User: The target is the Na+-translocating membrane potential-generating system MpsC domain-containing protein from Atribacterota.

Target sequence: MKKKSELESQISSTLIQFEKEYMGRGPVDIKTYLFDDIVFIRLKGVLTKAETQLASGGSKDNRDLIKRVRIELLEKGRPLLEAIIENILNRKVVSLHTDISTRTGERLIIFTLNEPLNDLV

Starting binder: MSEKERKKLIKEALLEMFMDAKGNPEPQEVILKYIIKVVSLSSKEKKEGKKYAKENGEDLDEMLKRVKNQ

Backbone model:
């Protein structure tokens, strides 16, 4: 049984590789936190330069378009993302929650699991 | 931001993401859906896109059919 920190690092590394293979580009930074029945993932630098400039224009329509494209991309890849989490943690994913800040270019991805991770050391 | 600048940035973002995702039809089809709806492409750009897709083992016309049926 692996340590919590090793599992957190394994998830982060695998997600970076997945993003590079799936989208052709990975985040600038990623952090994973495991606690209770939660997998909490914070990704930085998830927007392109053009998306960042578009968002800085201030229009709600611009921000909504950026978010809509990105959430649909995540939803299309969701089965692969859940498989990564499930295989590393030996748990089932119950739900996924996500959002992007167009102000900061950060994304949160939160998985909830069918059982807590209380047996990690 | 002017409407001209906005359209240029949307086009640049979507085309860059589409090209970055080459070899992966699932993300490419999501991006293509938005390109069709919000981007005006010249005849030259459309021809180059079809040629590029073919050179990468992809069929843009089949992708467009799948996207339009969604």
């Amino acid at each position: 049984m692996k340590k919590k920190s090793e599992l957190e690092s394994q998830i982060s590394s695998t997600l970076i590789q997945f993003e590079k293979e799936y989208m052709g580009r990975g985040p600038v930074d990623i952090k994973t936190y495991l606690f209770d029945d939660i997998v909490f993932i914070r990704l930085k630098g998830v927007l392109t330069k053009a998306e960042t400039q578009l968002a800085s224009g201030g229009s709600k329509d611009n921000r909504d378009l950026i978010k809509r494209v990105r959430i649909e991309l995540l939803e299309k890849g969701r089965p692969l993302l859940e498989a990564i989490i499930e295989n590393i943690l030996n748990r089932k994913v119950v739900s996924l929650h996500t959002d992007i800040s167009t102000r900061t270019g950060e994304r949160l991805i939160i998985f909830t699991l069918n059982e807590p991770l209380n047996d990690l050391v | 931001m002017s409407e001209k600048e906005r359209k240029k940035l949307i086009k640049e973002a979507l085309l860059e993401m589409f090209m970055d995702a080459k070899g992966n039809p699932e993300p490419q089809e999501v991006i293509l859906k938005y390109i069709i709806k919000v981007v005006s492409l010249s005849s030259k750009e459309k021809k180059e896109g079809k040629k590029y897709a073919k050179e990468n083992g992809e069929d843009l016309d089949e992708m467009l059919k799948r996207v339009k049926n969604q």

Expert: All structures and binding changes here are computed predictions, not measurements.

User: The first trial changes the binder's methionine 17 to isoleucine, aspartate 20 to tyrosine, valine 38 to glutamate and arginine 66 to lysine. Weaker binding or stronger?

Expert: Stronger, the model predicts, making this the incumbent. Tyr20 trades a salt bridge with the target's Arg25 for packing against Gly24. Glu38 reaches target Leu65, Ile17 keeps methionine's contact with target Arg70, and Lys66 makes no lasting contact. No single replacement can claim the gain.

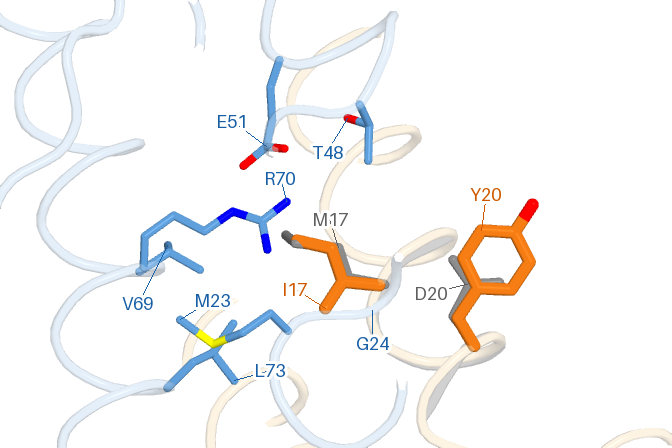
Methionine 17 to isoleucine and aspartate 20 to tyrosine, old side chains gray and new orange, near target Gly24 and Arg70 in blue. Only one of the repeated predictions is pictured each time, with dashes for its possible hydrogen bonds; the text counts only contacts that most of the models share.

User: What's your estimate for leucine 9 to methionine, alanine 21 to leucine and isoleucine 36 to leucine?

Expert: They strengthen predicted binding and carry forward. Ala21 only grazed the target, whereas Leu21 meets its Met23, a plausible hydrophobic gain. Met9 retains target Gln53 and Leu54 but loses Ala50; position 36 stays off the interface.

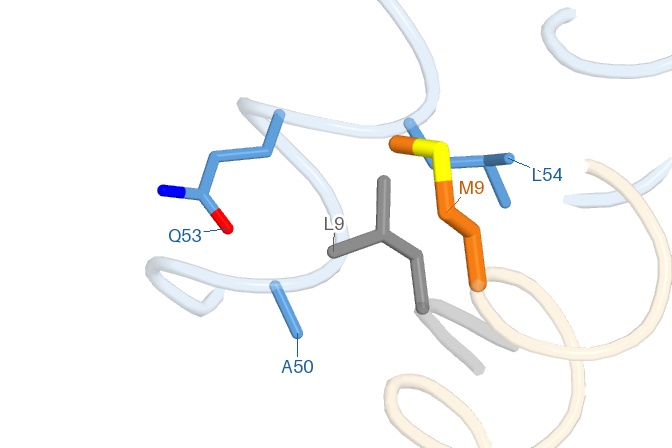
Leucine 9 to methionine, beside target Ala50, Gln53 and Leu54.

User: Would skipping alanine 13 to leucine, leucine 14 to serine and tyrosine 20 to leucine mean missing a better binder?

Expert: No, predicted binding falls sharply, with no reliable placement on the target. The original residues rested on the target's Ala50 and Glu51, its Val69, and its Gly24, Arg25 and Thr48, respectively. Crowding or lost packing could be responsible.

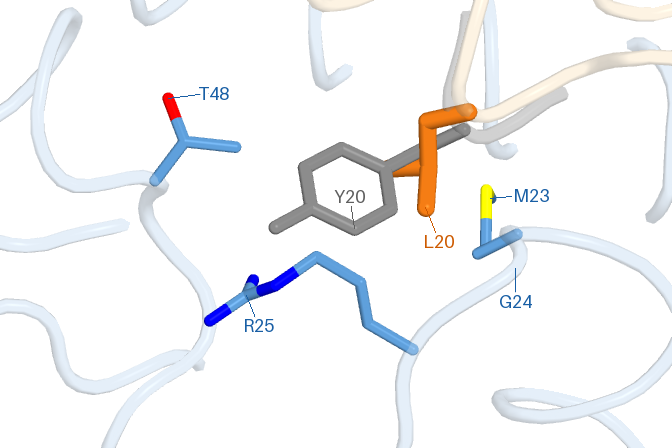
Tyrosine 20 to leucine, overlaid on the earlier pose near target Gly24, Arg25 and Thr48.

User: Is proline 27 to leucine with lysine 50 to arginine better, worse or the same?

Expert: Better, by prediction, and it becomes the incumbent. In the second helix, Pro27 touched only the target's Tyr22; Leu27 adds Met23, Leu73 and Lys76, apparently filling a largely hydrophobic patch. The binder's Tyr20 also gains a hydrogen bond to target Arg70, while Arg50 has no steady partner.

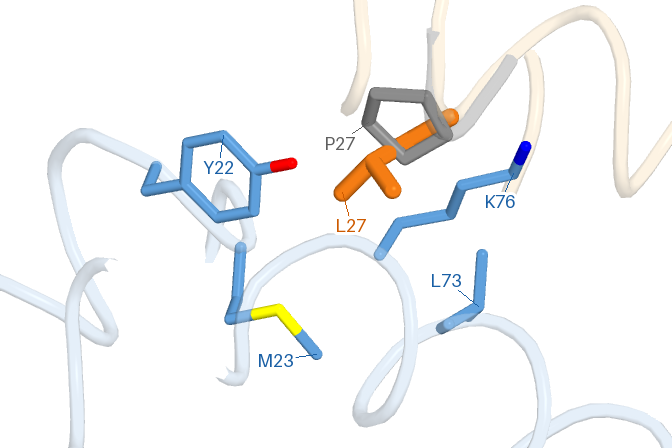
Proline 27 to leucine, among target Tyr22, Met23, Leu73 and Lys76.

User: Would glutamate 16 to aspartate, leucine 21 to isoleucine and leucine 27 to methionine bind weaker or stronger?

Expert: Much weaker, the model suggests. The shorter Asp16 hardly reaches the target's Thr48, and Met27 loses target Met23, though Ile21 still touches it. Tyr20's bond to target Arg70 also disappears.

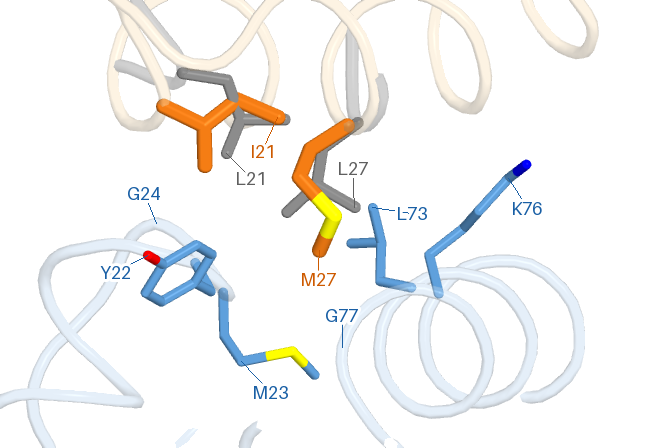
Leucine 27 to methionine and leucine 21 to isoleucine, around target Tyr22, Met23 and Leu73.

User: How would you estimate glutamate 16 to aspartate, leucine 27 to isoleucine and lysine 66 to arginine?

Expert: They weaken binding greatly, by this estimate. Ile27, branching nearer the backbone, misses the target's Met23 and Leu73, and Arg66 gains no contact. Asp16 again falls short of target Thr48, so position 27 cannot be blamed alone.

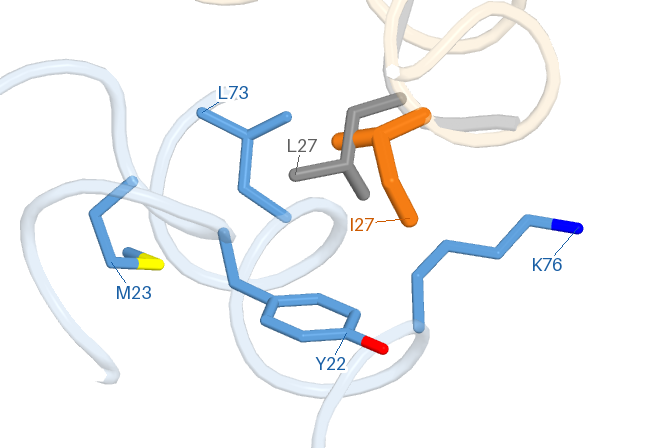
Leucine 27 to isoleucine, facing target Tyr22, Met23, Leu73 and Lys76.

User: I'm tempted to drop the trial with tyrosine 20 to leucine, leucine 21 to phenylalanine, leucine 27 to isoleucine and tyrosine 34 to arginine. Should I?

Expert: Yes, expected binding is far poorer, and no dependable complex emerges. All four positions touched the target. Tyr34 lay across its Leu65, Arg68, Val69 and Glu72, hydrogen bonding to the last, and a flexible arginine may not replace that broad ring.

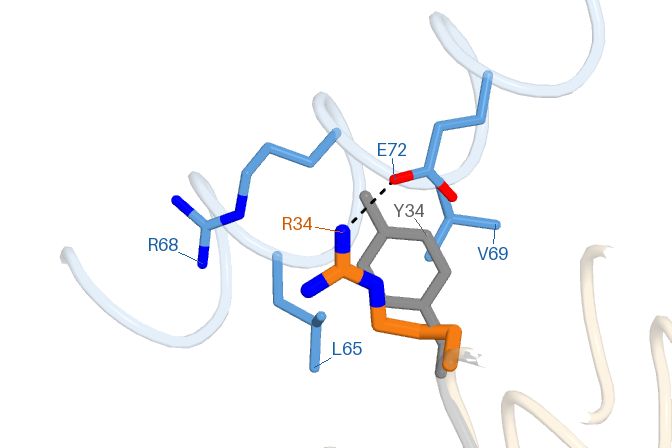
Tyrosine 34 to arginine, by target Leu65, Arg68, Val69 and Glu72.

User: Better, worse or the same with arginine 6 to proline, glutamate 16 to aspartate, lysine 33 to glutamine and tyrosine 34 to isoleucine?

Expert: Far worse, as modelled. Pro6 loses the hydrogen bond to the target's Asn62 and may disturb the first helix. Neutral Gln33 gives up a salt bridge to target Glu72. Ile34 loses its hydrogen bond there, plus packing on target Leu65 and Arg68, and Asp16 only brushes target Thr48.

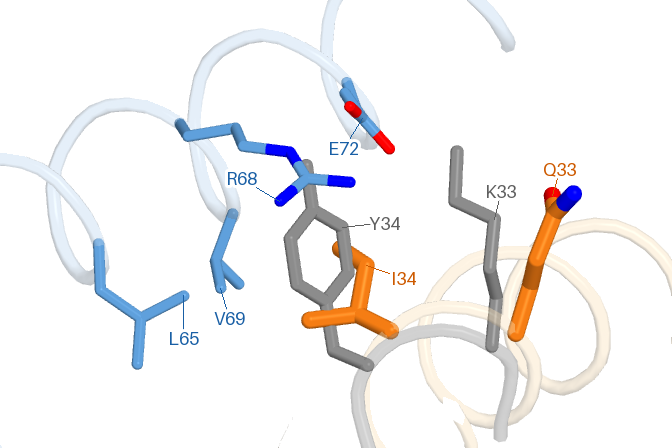
Tyrosine 34 to isoleucine and lysine 33 to glutamine, near target Val69 and Glu72.

User: Weaker or stronger with arginine 6 to serine and tyrosine 20 to tryptophan?

Expert: Weaker, most likely, in the prediction. Little Ser6 no longer bonds to the target's Asn62. Trp20 keeps target Gly24 but loses Arg25 and the hydrogen bond to Arg70, perhaps for want of tyrosine's hydroxyl.

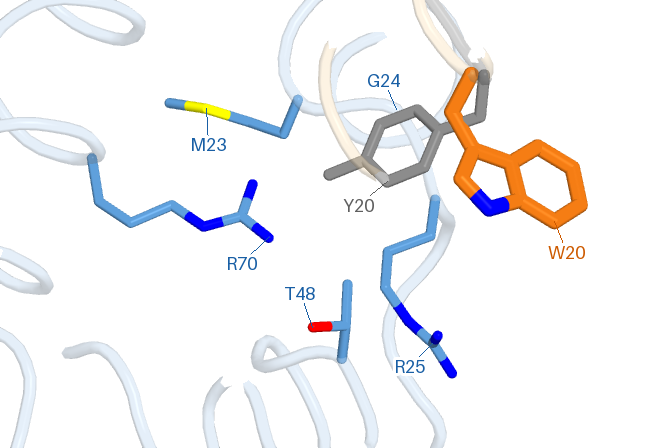
Tyrosine 20 to tryptophan, near target Gly24, Arg25 and Arg70.

User: Does serine 2 to aspartate strengthen, weaken or preserve binding?

Expert: It roughly preserves it, by this estimate, so the incumbent stays. Neither residue engages the target from the binder's opening loop.

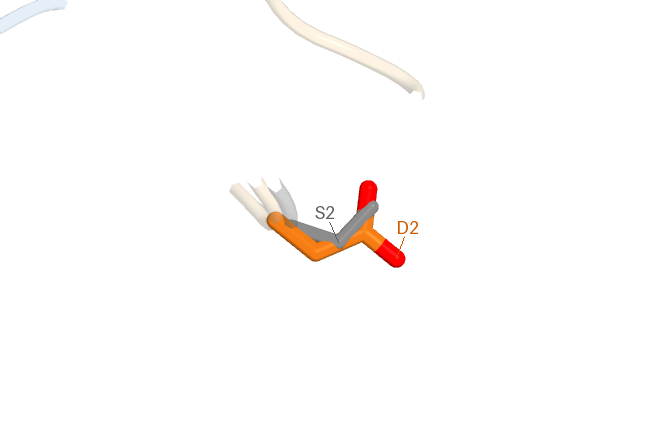
Serine 2 to aspartate, with no target residue nearby.

User: Would I miss anything by dropping leucine 27 to phenylalanine, isoleucine 31 to leucine and glutamate 38 to lysine?

Expert: No, predicted binding declines. Phe27 swaps the target's Met23 for Gly77, while Leu31 keeps target Leu73 and adds Val69. Lys38 still meets target Leu65 but brings positive charge near Arg68, which may repel it.

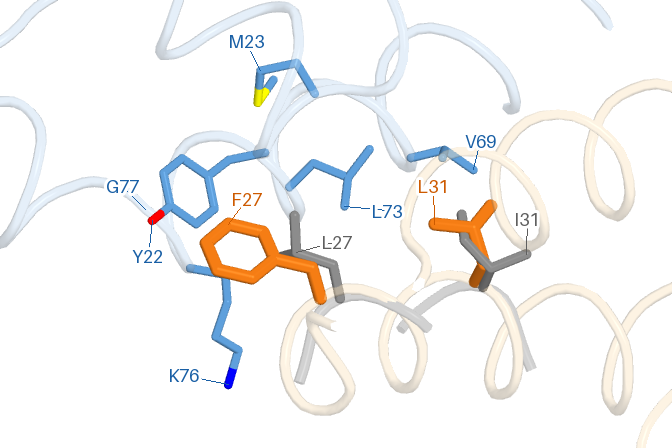
Leucine 27 to phenylalanine and isoleucine 31 to leucine, around target Met23, Val69, Leu73 and Gly77.

User: Is alanine 13 to leucine alone better, worse or the same?

Expert: Far worse, by prediction, with no credible bound arrangement. Ala13 sits against the target's Ala50, apparently without room for a larger side chain. This could also account for the third trial's result.

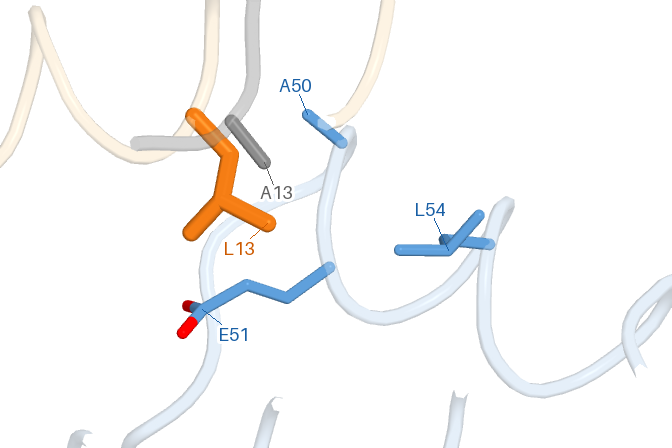
Alanine 13 to leucine, beside target Ala50, Glu51 and Leu54.

User: Would glycine 49 to leucine bind weaker or stronger?

Expert: Stronger, the model predicts, giving a new incumbent. Contacts don't explain it, since neither residue steadily touches the target. Leucine favors helices more than glycine does, so it may stabilize the binder's third helix.

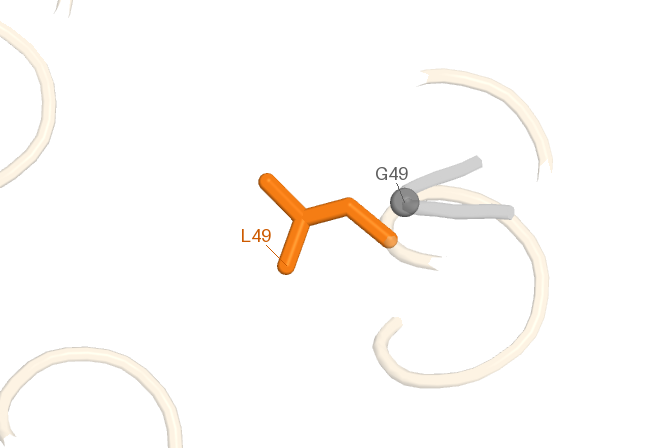
Glycine 49 to leucine, with no target residue nearby.

User: Your estimate for lysine 8 to glutamate?

Expert: Predicted binding is about unchanged, and Lys8 stays. This first-helix position has no target partner with either charge.

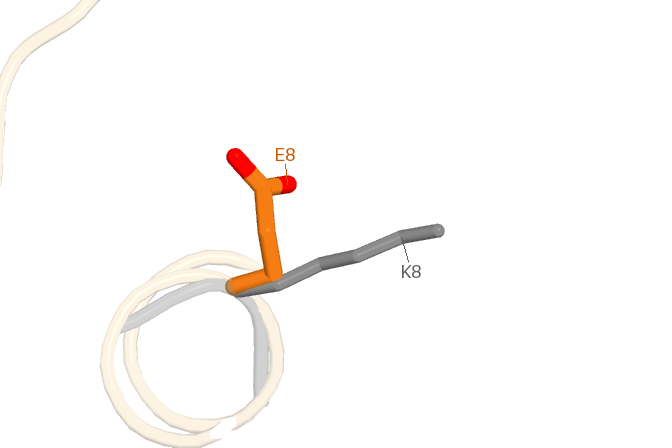
Lysine 8 to glutamate, with no target residue nearby.

User: Is arginine 6 to tryptophan, leucine 14 to isoleucine, isoleucine 17 to valine and isoleucine 31 to glutamate worth keeping?

Expert: No, expected binding drops steeply, and the binder finds no convincing position. The originals contacted the target's Asn62, Val69, Glu51 and Leu73, respectively. Placing charge against Leu73 is one suspect among several.

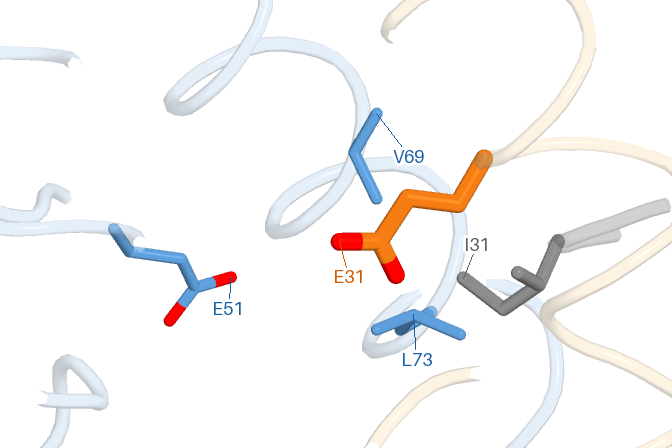
Isoleucine 31 to glutamate, near target Val69 and Leu73.

User: And isoleucine 31 to lysine alone: better, worse or the same?

Expert: Much worse, as computed, again without a trustworthy complex. Ile31 nestles against the target's Leu73, and burying a charge there is probably costly, consistent with the glutamate variant.

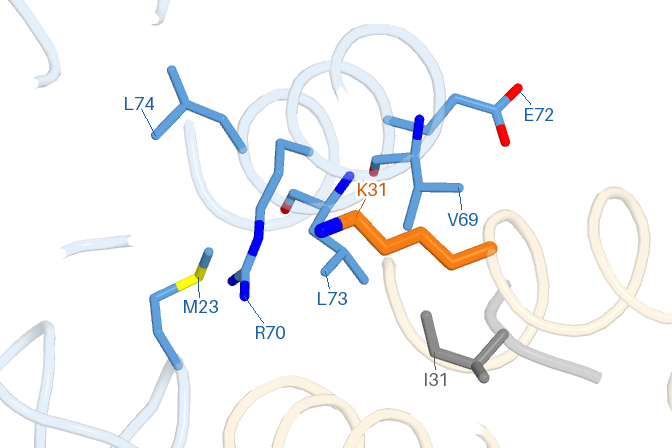
Isoleucine 31 to lysine, overlaid on the earlier pose near target Met23, Val69 and Leu73.

User: Would isoleucine 17 to phenylalanine bind weaker or stronger?

Expert: Weaker, by prediction. Ile17 touches only the target's Glu51, and Phe17 adds Met23, Val69, Arg70 and Leu73. Yet the binder's Leu14 loses target Val69 and Tyr20 loses target Gly24, suggesting that the ring displaces its neighbors.

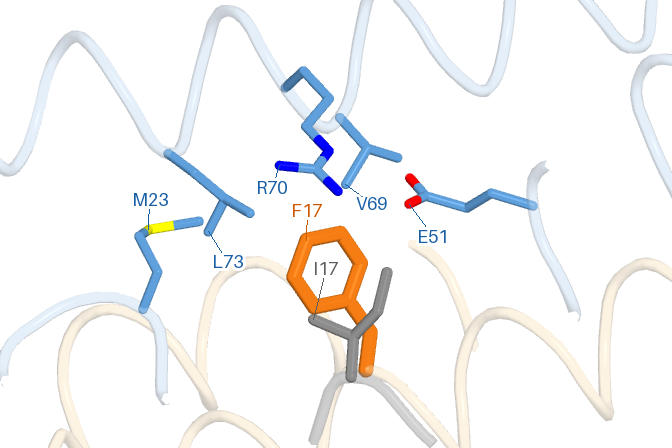
Isoleucine 17 to phenylalanine, among target Met23, Glu51, Val69, Arg70 and Leu73.

User: Which design comes out best, and what does this target want?

Expert: The incumbent from the glycine 49 to leucine trial, which also carries the first, second and fourth trials' replacements. It is predicted to bind far better than the start, with a confidently modelled interface.

Final binder: MSEKERKKMIKEALLEIFMYLKGNPELQEVILKYILKEVSLSSKEKKELRKYAKENGEDLDEMLKKVKNQ

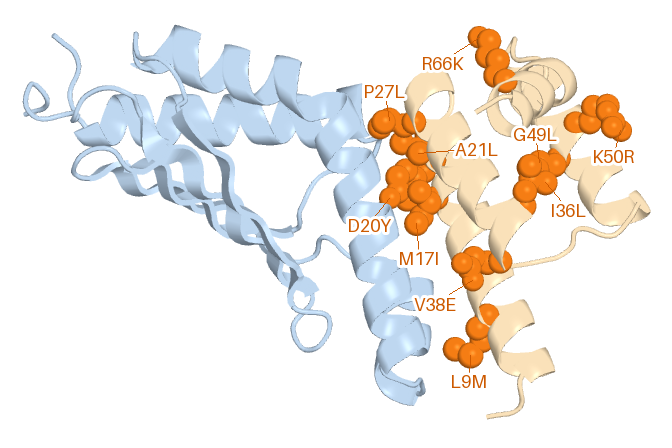
The final complex, target pale blue and binder pale orange, with changed side chains as orange spheres.

The predictions favor well-fitted hydrophobic side chains on the binder's first two helices: small Ala13 against target Ala50, Leu14 against Val69, Leu21 against Met23, Ile31 against Leu73, and Leu27 spanning Tyr22, Met23, Leu73 and Lys76. Polar contacts accompany them, from binder Arg6 to target Asn62, Tyr20 to Arg70, and Lys33 and Tyr34 to Glu72. Several of these preferences rest on combined replacements, as does keeping the longer Glu16 beside target Thr48.

The clearest things to avoid, each tested alone, are leucine at binder position 13, phenylalanine at 17 and lysine at 31. Away from the interface, the predictions tolerate added negative charge at 2 and 8 and favor leucine over glycine at 49.